# Side-chain changes in an antibody Fv directed at DddL

The site considered here on DddL, a putative dimethylsulfoniopropionate lyase from Cereibacter sphaeroides, poses a problem of mixed charge. Basic and acidic side chains lie across its helices, strands and loops, with few nonpolar residues between them. A binder must compensate for the water it strips from these groups without crowding like charges together.

Target sequence: MHSLSERVEQLRLNDCPDWLYLLHEFDALYRQGSDGGSRPIRTHRKRVRDSLALIVEANPAVNDRPPEVKPVTAHLGRALDLGERGAVQGMSRALARVAGRLTWEYGYEKVPKALARKYAYCEILGPRGPICAERLILGFVLFAPSTTYPQHSHKDIEESYISVAGAWSENDAAVHAPGSLILNRPGLEHRITTGDLSPCLLAYAWTGSEERLNQPGMKLSSPRKARIEKGI

Starting Fv: VH: EVQLVQSGAEVKKPGESLKISCKASGYSFTSYWINWVRQMPGKGLEWMGRIYPGDSDTNYAGKFKDQVTISADKSISTAYLQWSSLKASDTAMYYCARLYDSWGYFDYWGQGTLVTVSS VL: DIQMTQSPSSLSASVGDRVTITCRASQDISNYLNWYQQKPGKAPKLLIYDASNLETGVPSRFSGSGSGTDFTFTISSLQPEDIATYYCQQYDNLPLTFGQGTKVEIK

The two are predicted to dock like this:
Amino acid sequence: MHSLSERVEQLRLNDCPDWLYLLHEFDALYRQGSDGGSRPIRTHRKRVRDSLALIVEANPAVNDRPPEVKPVTAHLGRALDLGERGAVQGMSRALARVAGRLTWEYGYEKVPKALARKYAYCEILGPRGPICAERLILGFVLFAPSTTYPQHSHKDIEESYISVAGAWSENDAAVHAPGSLILNRPGLEHRITTGDLSPCLLAYAWTGSEERLNQPGMKLSSPRKARIEKGI
Amino acid sequence: EVQLVQSGAEVKKPGESLKISCKASGYSFTSYWINWVRQMPGKGLEWMGRIYPGDSDTNYAGKFKDQVTISADKSISTAYLQWSSLKASDTAMYYCARLYDSWGYFDYWGQGTLVTVSS
Amino acid sequence: DIQMTQSPSSLSASVGDRVTITCRASQDISNYLNWYQQKPGKAPKLLIYDASNLETGVPSRFSGSGSGTDFTFTISSLQPEDIATYYCQQYDNLPLTFGQGTKVEIK
């Protein structure tokens, strides 16, 4: 080990080829189907790609976070295996190269205790790093099989999910295949339900104002979540 | 088809109250921010503030905070801009505009309401 | 507040001329900038969003570029119907702010 290298210059994205490779796979994931879909979806895809391109060009800081696991992360290996056999295998390979470095957490929201064993997410790029950014958040969420997760859109944030592995549905609608993008529309109730046989791994992106994305712990206006938090 | 239809022109005296309206149709009123933009005679556009009708959350530009009130009535899909005491300097064209998504640009504008305040 | 400074305040050009308007932000706003056209007596109309994206139905002679603090709006070949005032507007932070406008006229 180089003792002088431990008095470390700030790591930058260009010094981190595995992180850079993962971001290239995010760009590819959001480029897929860019000529199709509704105008809100096409606009969102372009915002994510344009924002990511500007961030990558700026060679941002990379601040390693201590690896952290959650009960659901026991499913990560299976999810990655499934993803390598699917339509978005490049993303699964890229994520596998950094899998041991991920910080899995419950994030900006209070989590209902019933869900704590069934899901977690990790931020890849955003205000909390490891790849630092202020105008875009990218990451992954992992669900156990047979999970129902209520979520609510935020009035100042666009949020999207793209399946990397596993089957899921939104609001009990049609099952989404890997590579499909779902945009969380403002003010609409959203509920994610995963299939019974396999875990589900989603890539996510948040776009919004810098002020909004930098305020960790933003409250959700869900009466159901509020009652759960109060009732005990 | 999305439409924002504003109330008609107003002629008022200083000190009078006024409430102008912006009626929305063709979309989910509670799911988009409605913004108010002032244009003084011969001048440019100024953002005054906005409301999210779904929860009545508001934001104001500093110069308009405490000078006007922005509100909405979800039951009739209508947003309002209100003065408790008009000044001659409030003479302007006032537009309502819808914010495209959660965050972005103004995709639909009302036709404008001309407010004239003179003694 | 983020100040948006447009240049020039007004201009006159001939039909077919290339017209360029600049907009400078007082701080980095990434590409979170829109361009609007306002014809006399009318509400503003969106032409370009996120610095460079052409709104549906807007003629291809209109374009935009830039990021950070310096932005450019271009009409490649001015037409008689392009007589209007053009505004840049940032949406990176509240309050939302407009440039002071650029009036474009035909010689």
């Amino acid at each position: 080990m180089h003792s002088l290298s431990e008095r470390v210059e700030q790591l930058r994205l260009n010094d981190c080829p595995d992180w850079l490779y993962l971001l290239h796979e995010f760009d590819a994931l959001y480029r897929q189907g860019s000529d199709g879909g509704s105008r809100p979806i096409r606009t969102h895809r372009k915002r994510v790609r344009d924002s990511l391109a500007l961030i990558v060009e700026a060679n941002p800081a990379v601040n390693d976070r201590p690896p952290e696991v959650k009960p659901v992360t026991a499913h990560l290996g299976r999810a990655l295996d499934l993803g390598e056999r699917g339509a978005v295998q490049g993303m699964s390979r890229a994520l596998a190269r950094v899998a041991g470095r991920l910080t899995w957490e419950y994030g900006y929201e209070k989590v209902p205790k019933a869900l704590a064993r069934k899901y977690a997410y990790c931020e890849i790029l955003g205000p909390r790093g490891p790849i630092c950014a202020e105008r875009l958040i990218l990451g992954f969420v992992l669900f156990a099989p047979s999970t129902t997760y209520p979520q609510h859109s935020h009035k100042d944030i666009e949020e999207s999910y793209i399946s990397v592995a596993g089957a899921w549905s939104e609001n009990d609608a049609a099952v989404h295949a890997p590579g499909s993008l779902i945009l969380n529309r403002p003010g609409l109730e959203h509920r994610i339900t995963t299939g019974d046989l396999s875990p589900c791994l989603l890539a996510y992106a948040w776009t919004g104002s810098e002020e909004r994305l930098n305020q960790p712990g933003m409250k959700l206006s869900s009466p159901r979540k509020a009652r759960i938090e109060k009732g005990i | 088809e999305v439409q924002l239809v504003q109330s008609g022109a107003e002629v008022k005296k200083p000190g009078e109250s006024l409430k102008i309206s912006c009626k929305a149709s063709g979309y989910s009123f509670t799911s988009y921010w409605i913004n108010w933009v002032r244009q003084m005679p011969g001048k440019g556009l100024e953002w005054m503030g906005r409301i999210y009708p779904g929860d009545s959350d508001t934001n104001y530009a500093g110069k308009f905070k405490d000078q006007v009130t922005i509100s909405a009535d979800k039951s009739i899909s209508t947003a309002y801009l209100q003065w408790s005491s008009l000044k001659a300097s409030d003479t302007a064209m006032y537009y309502c505009a819808r914010l495209y998504d959660s965050w972005g640009y103004f995709d639909y504008w009302g036709q404008g309401t001309l407010v004239t305040v003179s003694s | 507040d983020i100040q948006m400074t447009q240049s020039p305040s007004s201009l006159s050009a001939s039909v077919g001329d290339r017209v360029t308007i600049t907009c400078r932000a007082s701080q980095d706003i990434s590409n979170y900038l829109n361009w609007y056209q306002q014809k006399p007596g009318k509400a503003p109309k969106l032409l370009i969003y996120d610095a460079s994206n052409l709104e549906t139905g807007v003629p291809s002679r209109f374009s935009g570029s830039g990021s950070g603090t310096d932005f450019t709006f271009t009409i490649s070949s001015l037409q008689p119907e392009d007589i209007a005032t053009y505004y840049c507007q940032q949406y990176d932070n509240l309050p939302l702010t407009f440039g002071q406008g650029t009036k474009v006229e035909i010689k």

The prefixes H: and L: mark the binder's heavy and light chains, and target residues carry no prefix. Numbering is sequential along each chain. All structures and binding effects are computed predictions, not measurements. Each round changes the template, the best design so far. The first template is the starting Fv, which cannot be placed reliably on the target.

## Round 1: L:L94R and L:L96W

This round looks at L:L94R with L:L96W, and the predicted call is no effect on binding. These CDR-L3 leucines give way to a cation and a large aromatic ring, but the Fv still lacks a credible pose. Neither change is kept.

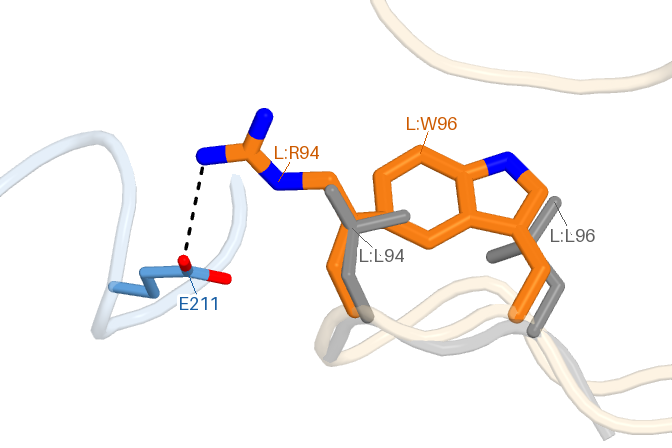
L:L94R and L:L96W near E211, with old side chains gray, new ones orange and target residues blue. These views use one predicted model apiece and draw its polar contacts as dashes; the discussion ignores those that don't recur across predictions.

## Round 2: H:S102Y, H:W103S and H:Y105W

H:S102Y, H:W103S and H:Y105W are evaluated together, and the computed call is neutral. Redistributing aromatic bulk along CDR-H3 leaves the placement as uncertain as before, so the template stands.

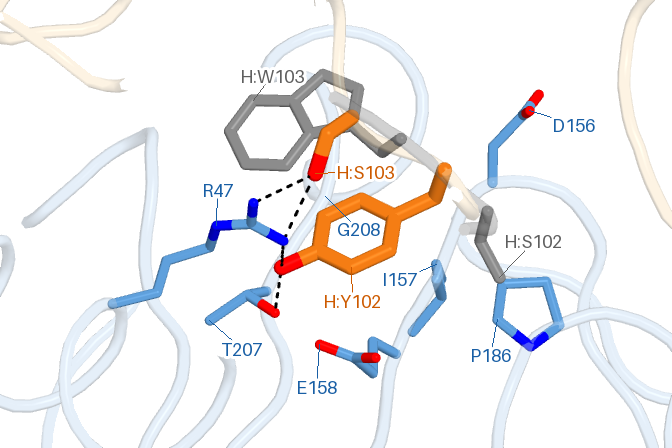
H:S102Y and H:W103S with target residues including R47, D156, E158 and P186.

## Round 3: H:S102Y and H:W103G

The variant with H:S102Y and H:W103G is expected to bind as poorly as the template. Glycine removes an indole and should loosen CDR-H3, but no dependable interface emerges and the pair is dropped.

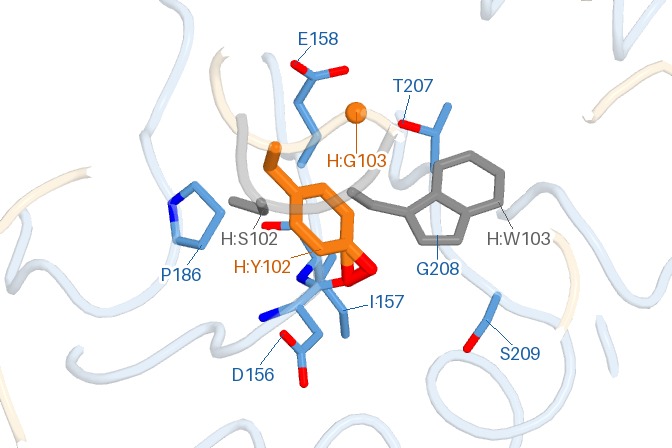
H:S102Y and H:W103G near D156, I157, E158 and P186.

## Round 4: H:D101W and H:W103H

H:D101W with H:W103H is predicted to be binding-neutral. CDR-H3 trades a carboxylate for an indole and an indole for a smaller imidazole, again without a trustworthy pose. The starting Fv remains the template.

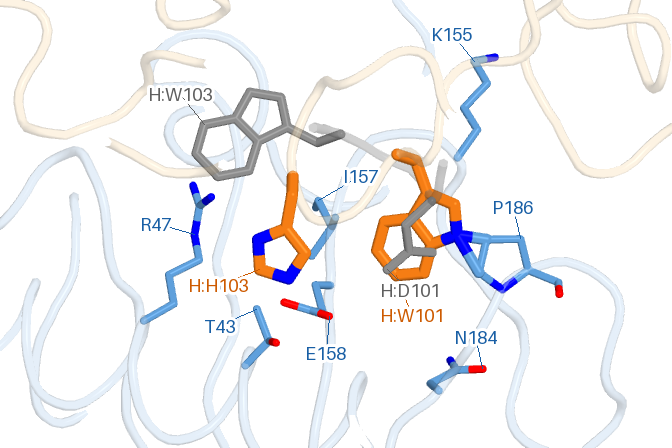
H:D101W and H:W103H near R47, K155, E158 and P186, with the old binder laid onto the new pose.

## Round 5: L:L94R and L:L96Y

This round looks at L:L94R with L:L96Y, and the predicted call is enhanced binding. A defined pose appears, in which L:R94 forms a salt bridge with E211 that leucine could not make. Both changes enter the template.

Arginine does not suffice, since round 1 includes it too. The two variants differ only at L:96, where tyrosine is favored over tryptophan. L:Y96 has no persistent target contact, so any explanation, such as a better fit within the Fv, is conjecture.

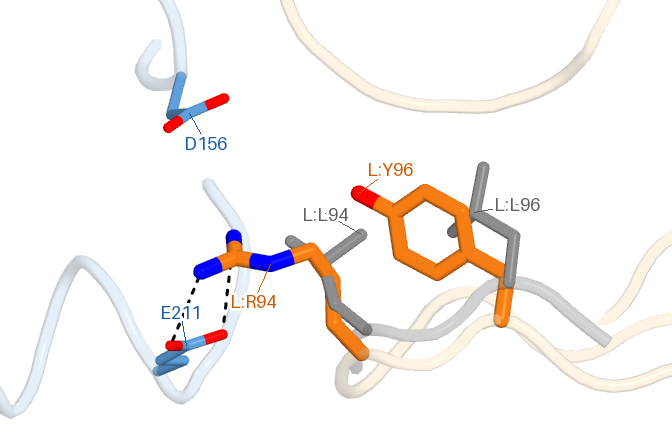
L:L94R and L:L96Y with D156 and E211.

## Round 6: H:Y100W, H:S102N and L:N31Y

H:Y100W, H:S102N and L:N31Y are evaluated, and the computed call is roughly neutral. H:W100 gives up tyrosine's hydrogen bond to T43 but extends its packing to P40 and R47. H:N102 retains P186, meets K155 and D156, and hydrogen-bonds to the H154 backbone. In CDR-L1, L:Y31 leaves L54 to lie against R47, D50 and S51, bonding to S51 and the R47 backbone. The contacts do not explain why this broader interface brings no gain, and the set is not kept.

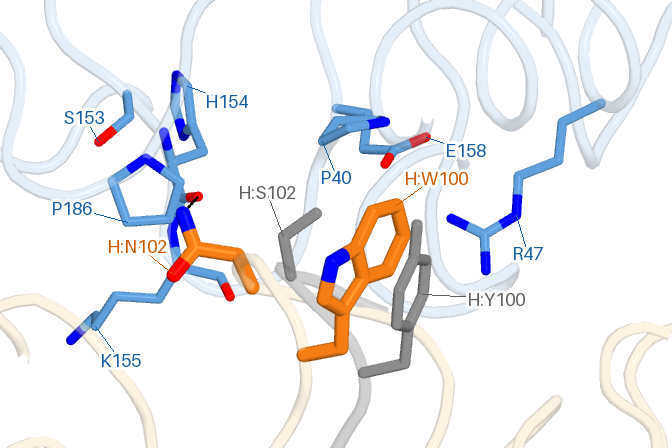
H:S102N and H:Y100W near P40, R47, H154, K155 and P186.

## Round 7: H:N59Y and L:N93Y

The variant with H:N59Y and L:N93Y is expected to bind more weakly than the template. H:N59 in CDR-H2 has no lasting target contact, and L:N93 in CDR-L3 only grazes E210 and E211. With tyrosines at both positions the pose becomes unreliable, perhaps because one or both rings lack room. The asparagines stay.

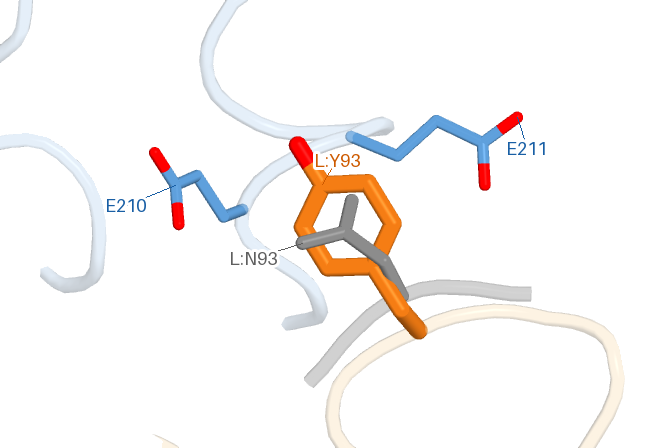
L:N93Y with E210 and E211.

## Round 8: H:D101H, H:G104S and L:N31Y

The combination of H:D101H, H:G104S and L:N31Y is about binding-neutral in the model. H:D101 pairs with R185 but sits near the like-charged E158. Histidine gives up that salt bridge, hydrogen-bonds to E158 and rests against E158, L183, R185 and P186. H:S104 bonds to R47, which glycine only brushes, and L:Y31 repeats its round 6 contacts while retaining L54.

Elsewhere, L:Y91 gains a bond to R47, while H:Y100 loses its packing against T43 and H:S102 against P186. The gains and losses may cancel, and the template stands.

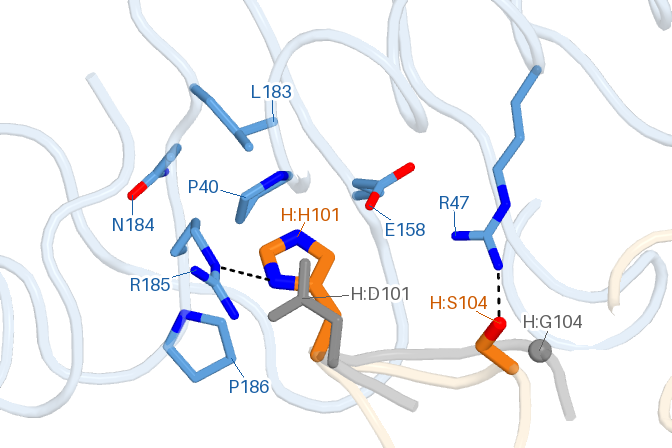
H:D101H and H:G104S near R47, E158, R185 and P186.

## Round 9: H:D101W and L:N53W

For H:D101W with L:N53W, the predicted call is reduced binding. Indoles replace the aspartate that pairs with R185 and the CDR-L2 asparagine that hydrogen-bonds to K46, and the Fv loses its defined placement. Lost polar contacts or excess bulk at either position could be responsible. Both changes are discarded.

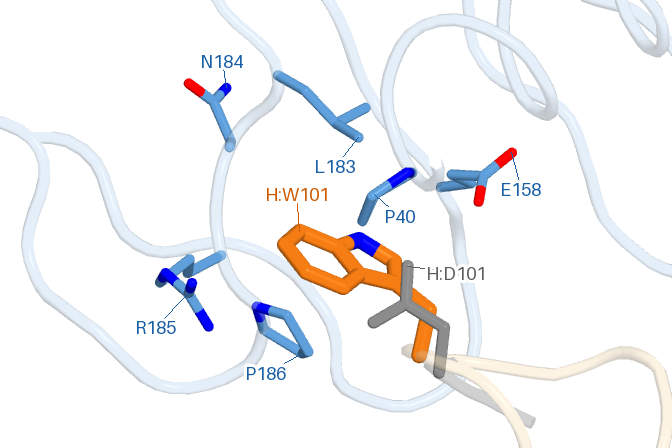
H:D101W near E158, L183, R185 and P186.

## Round 10: H:S102T, L:R94L and L:Y96L

H:S102T, L:R94L and L:Y96L are evaluated, and the computed call is unfavorable. No reliable pose survives. Restoring the leucines undoes round 5 and removes the partner of E211, which is the likeliest cause, although threonine's extra methyl where serine meets P186 may contribute. The template is retained.

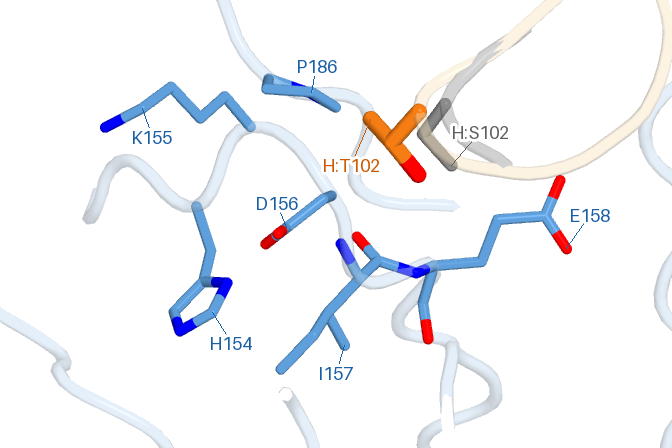
H:S102T near H154, K155, D156 and P186.

## Round 11: H:S102N, L:S30Y, L:N31Y and L:N53Y

The variant with H:S102N, L:S30Y, L:N31Y and L:N53Y is expected to bind far more strongly than the template. In CDR-L1, L:Y30 keeps serine's contact with R135 and also covers the nonpolar L54 and I55. L:Y31 extends from L54 across R47, D50 and S51, hydrogen-bonding to S51 and the R47 backbone. L:Y53 preserves asparagine's bond and packing with K46. H:N102 keeps P186, adding K155 and a main-chain hydrogen bond with the D156 backbone. H:D57 and H:Y100 lose packing against K155 and T43, respectively.

All four changes are carried forward. H:S102N and L:N31Y also appear in neutral round 6, so burial of L54 and I55 is a plausible source of the gain, but no single change is isolated.

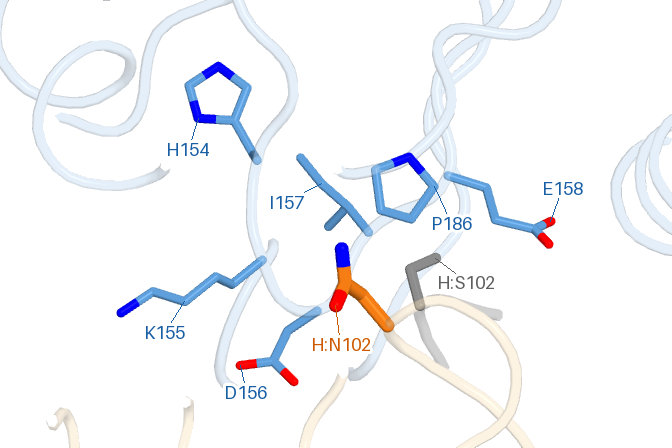
H:S102N near K155, D156, I157 and P186.

## Round 12: L:Y30W and L:S52D

L:Y30W with L:S52D is a predicted gain for binding. The larger ring holds L54, I55 and R135 and reaches S51. In CDR-L2, aspartate forms a salt bridge with K46, where serine has no stable partner. H:N102 also engages I157 and L:Y49 settles against T43, while H:Y105 loses its bond to R39. Wider burial, charge pairing or both may account for the result, and both changes join the template.

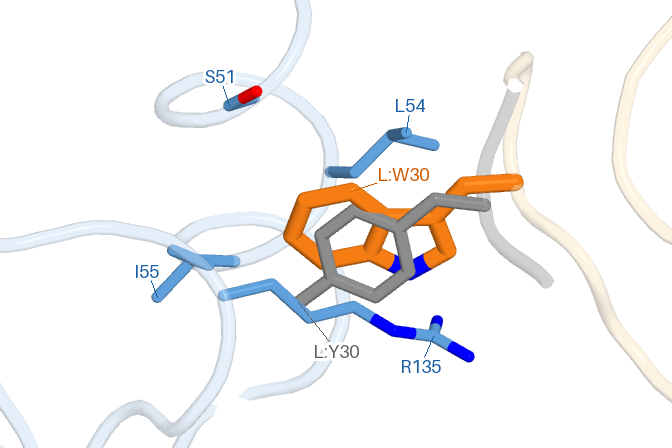
L:Y30W with S51, L54, I55 and R135.

## Round 13: H:Y100W

This round looks at H:Y100W alone, and the predicted call is essentially unchanged binding. Tyrosine only skims P40, R47, E158 and R185, whereas tryptophan lies against P40 and T43. However, H:N102 trades I157 for K155, and a hydrogen bond to R39 passes from L:Y49 to H:Y105. These shifts may offset the closer packing, and the change is not adopted.

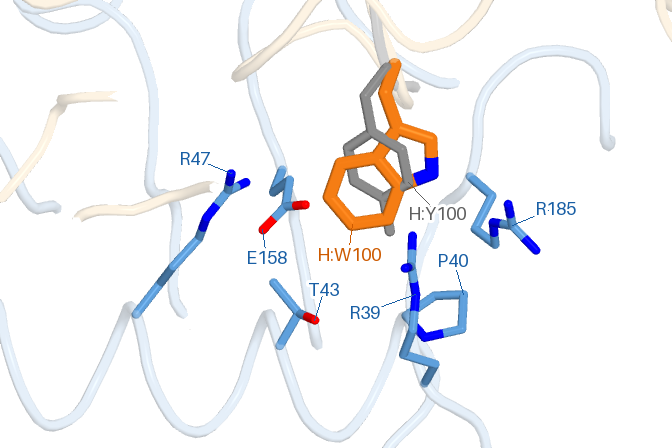
H:Y100W near R39, P40, T43 and R47.

## Round 14: H:D57Y

H:D57Y is evaluated for its effect on binding, and the computed call is strongly unfavorable. This CDR-H2 aspartate forms a salt bridge with K155, and replacing it is enough to leave the whole pose uncertain. The charge pair probably acts as an anchor, though tyrosine's bulk could also interfere. H:D57 stays.

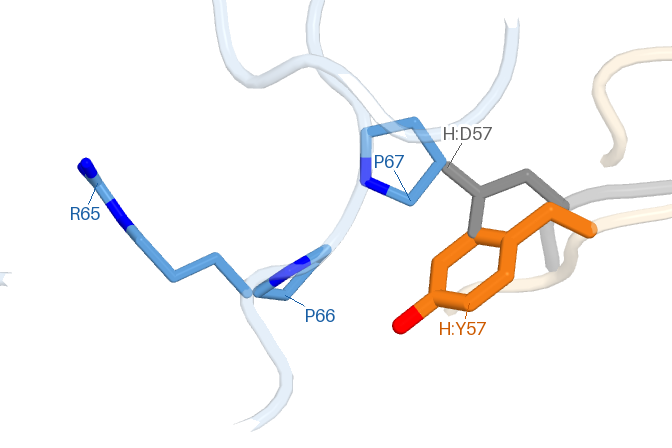
H:D57Y with R65, P66 and P67, the old binder laid onto the new pose.

## Round 15: L:D52S, L:Y53N and L:Y96W

The variant with L:D52S, L:Y53N and L:Y96W is expected to show weaker binding than the template. Serine reduces the K46 salt bridge to a glancing contact, and L:N53 keeps K46 but loses R39 and T43. L:W96, like tyrosine, makes no consistent target contact. Hydrogen bonds also shift: H:W33 and H:Y105 gain them, while H:N102 and L:Y49 lose theirs to D156 and R39. The lost charge pair and the tryptophan, already disfavored between rounds 1 and 5, are both plausible causes. None of the changes is kept.

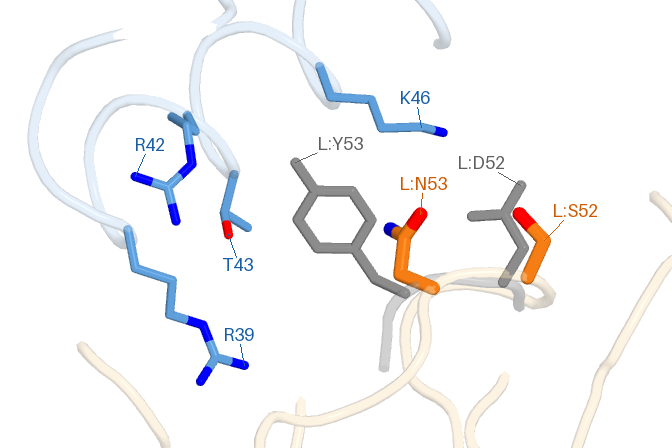
L:Y53N and L:D52S with R39, R42, T43 and K46.

## Round 16: H:Y100W and L:Y53N

H:Y100W with L:Y53N is modelled as roughly binding-neutral. Tryptophan replaces tyrosine's faint contacts with packing against P40, T43 and R47, while L:N53 again retains only K46 and the L:L54 backbone loses its bond to R39. Comparison with round 13 suggests that the L:Y53 ring is dispensable, at least alongside H:W100. The template stands.

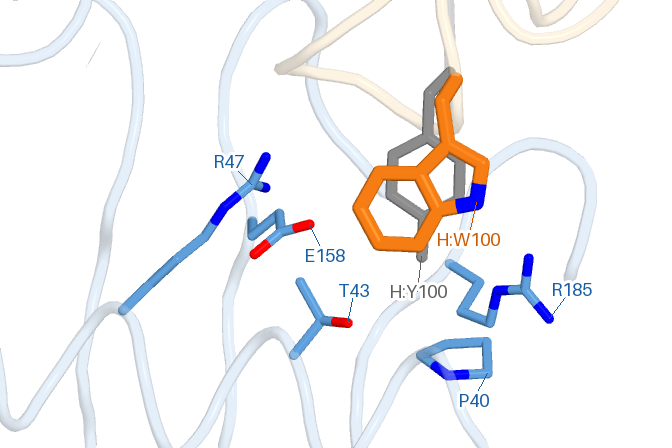
H:Y100W with P40, T43, R47, E158 and R185.

## Round 17: H:Y100W and H:Y105H

For H:Y100W with H:Y105H, the predicted call is enhanced binding. H:W100 again fits against P40, T43 and R47 in place of the loosely engaged tyrosine. H:H105 only grazes R47, just as H:Y105 does. Because H:Y100W alone is neutral on this template, the histidine makes the difference in this pairing, although its contacts do not show why and it is untested by itself. Both changes are kept.

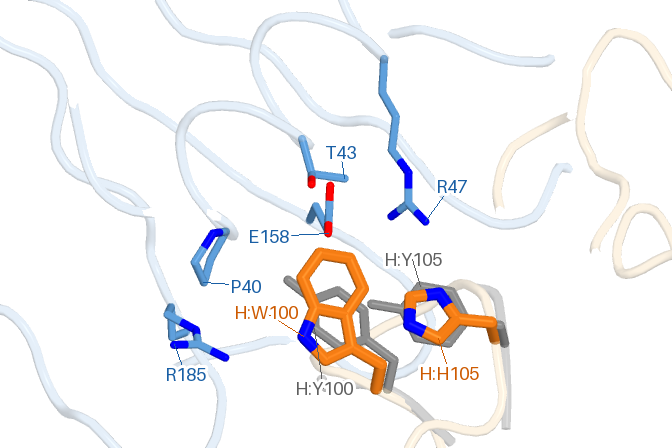
H:Y100W and H:Y105H with P40, T43, R47, E158 and R185.

## The final design and what the predictions favor

The round 17 design is the best overall, with a confidently modelled interface and far better predicted binding than the start. It carries H:Y100W, H:S102N, H:Y105H, L:S30W, L:N31Y, L:S52D, L:N53Y, L:L94R and L:L96Y.

Final Fv: VH: EVQLVQSGAEVKKPGESLKISCKASGYSFTSYWINWVRQMPGKGLEWMGRIYPGDSDTNYAGKFKDQVTISADKSISTAYLQWSSLKASDTAMYYCARLWDNWGHFDYWGQGTLVTVSS VL: DIQMTQSPSSLSASVGDRVTITCRASQDIWYYLNWYQQKPGKAPKLLIYDADYLETGVPSRFSGSGSGTDFTFTISSLQPEDIATYYCQQYDNRPYTFGQGTKVEIK

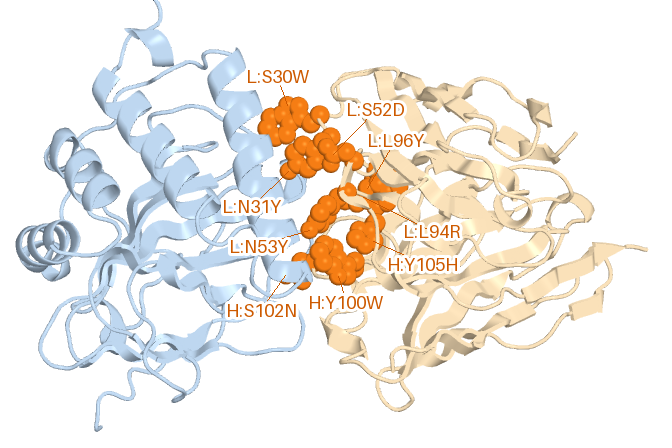
The final complex, with the target pale blue, the binder pale orange and side chains that differ from the start as orange spheres.

The predictions favor carboxylates opposite the target's basic residues. H:D55 and H:D57 meet K155, with H:D57 also reaching R212, and H:D101 pairs with R185. In the light chain, L:D50 meets R47, L:D52 meets K46, L:E55 meets R39 and L:D92 meets R135. Arginines suit the acidic residues, with H:R50 facing D156 and L:R94 facing E211.

Aromatic rings are favored along the helical surface from P40 to I55, notably L:W30 and L:Y31, and H:W100 when accompanied by H:H105. The stretch from H154 to I157 suits a compact hydrogen-bonding residue, H:N102, with H:W33, H:Y52 and H:W103 packed around K155 and D156. Tyrosine is preferred at L:96 despite having no steady target partner.

The clearest change to avoid is replacing the H:D57 carboxylate with tyrosine. The predictions also disfavor the leucine pair at L:94 and L:96, tyrosines together at H:59 and L:93, and tryptophans together at H:101 and L:53. Added contacts alone are an unreliable guide, and the favored designs extend their packing while keeping existing salt bridges intact.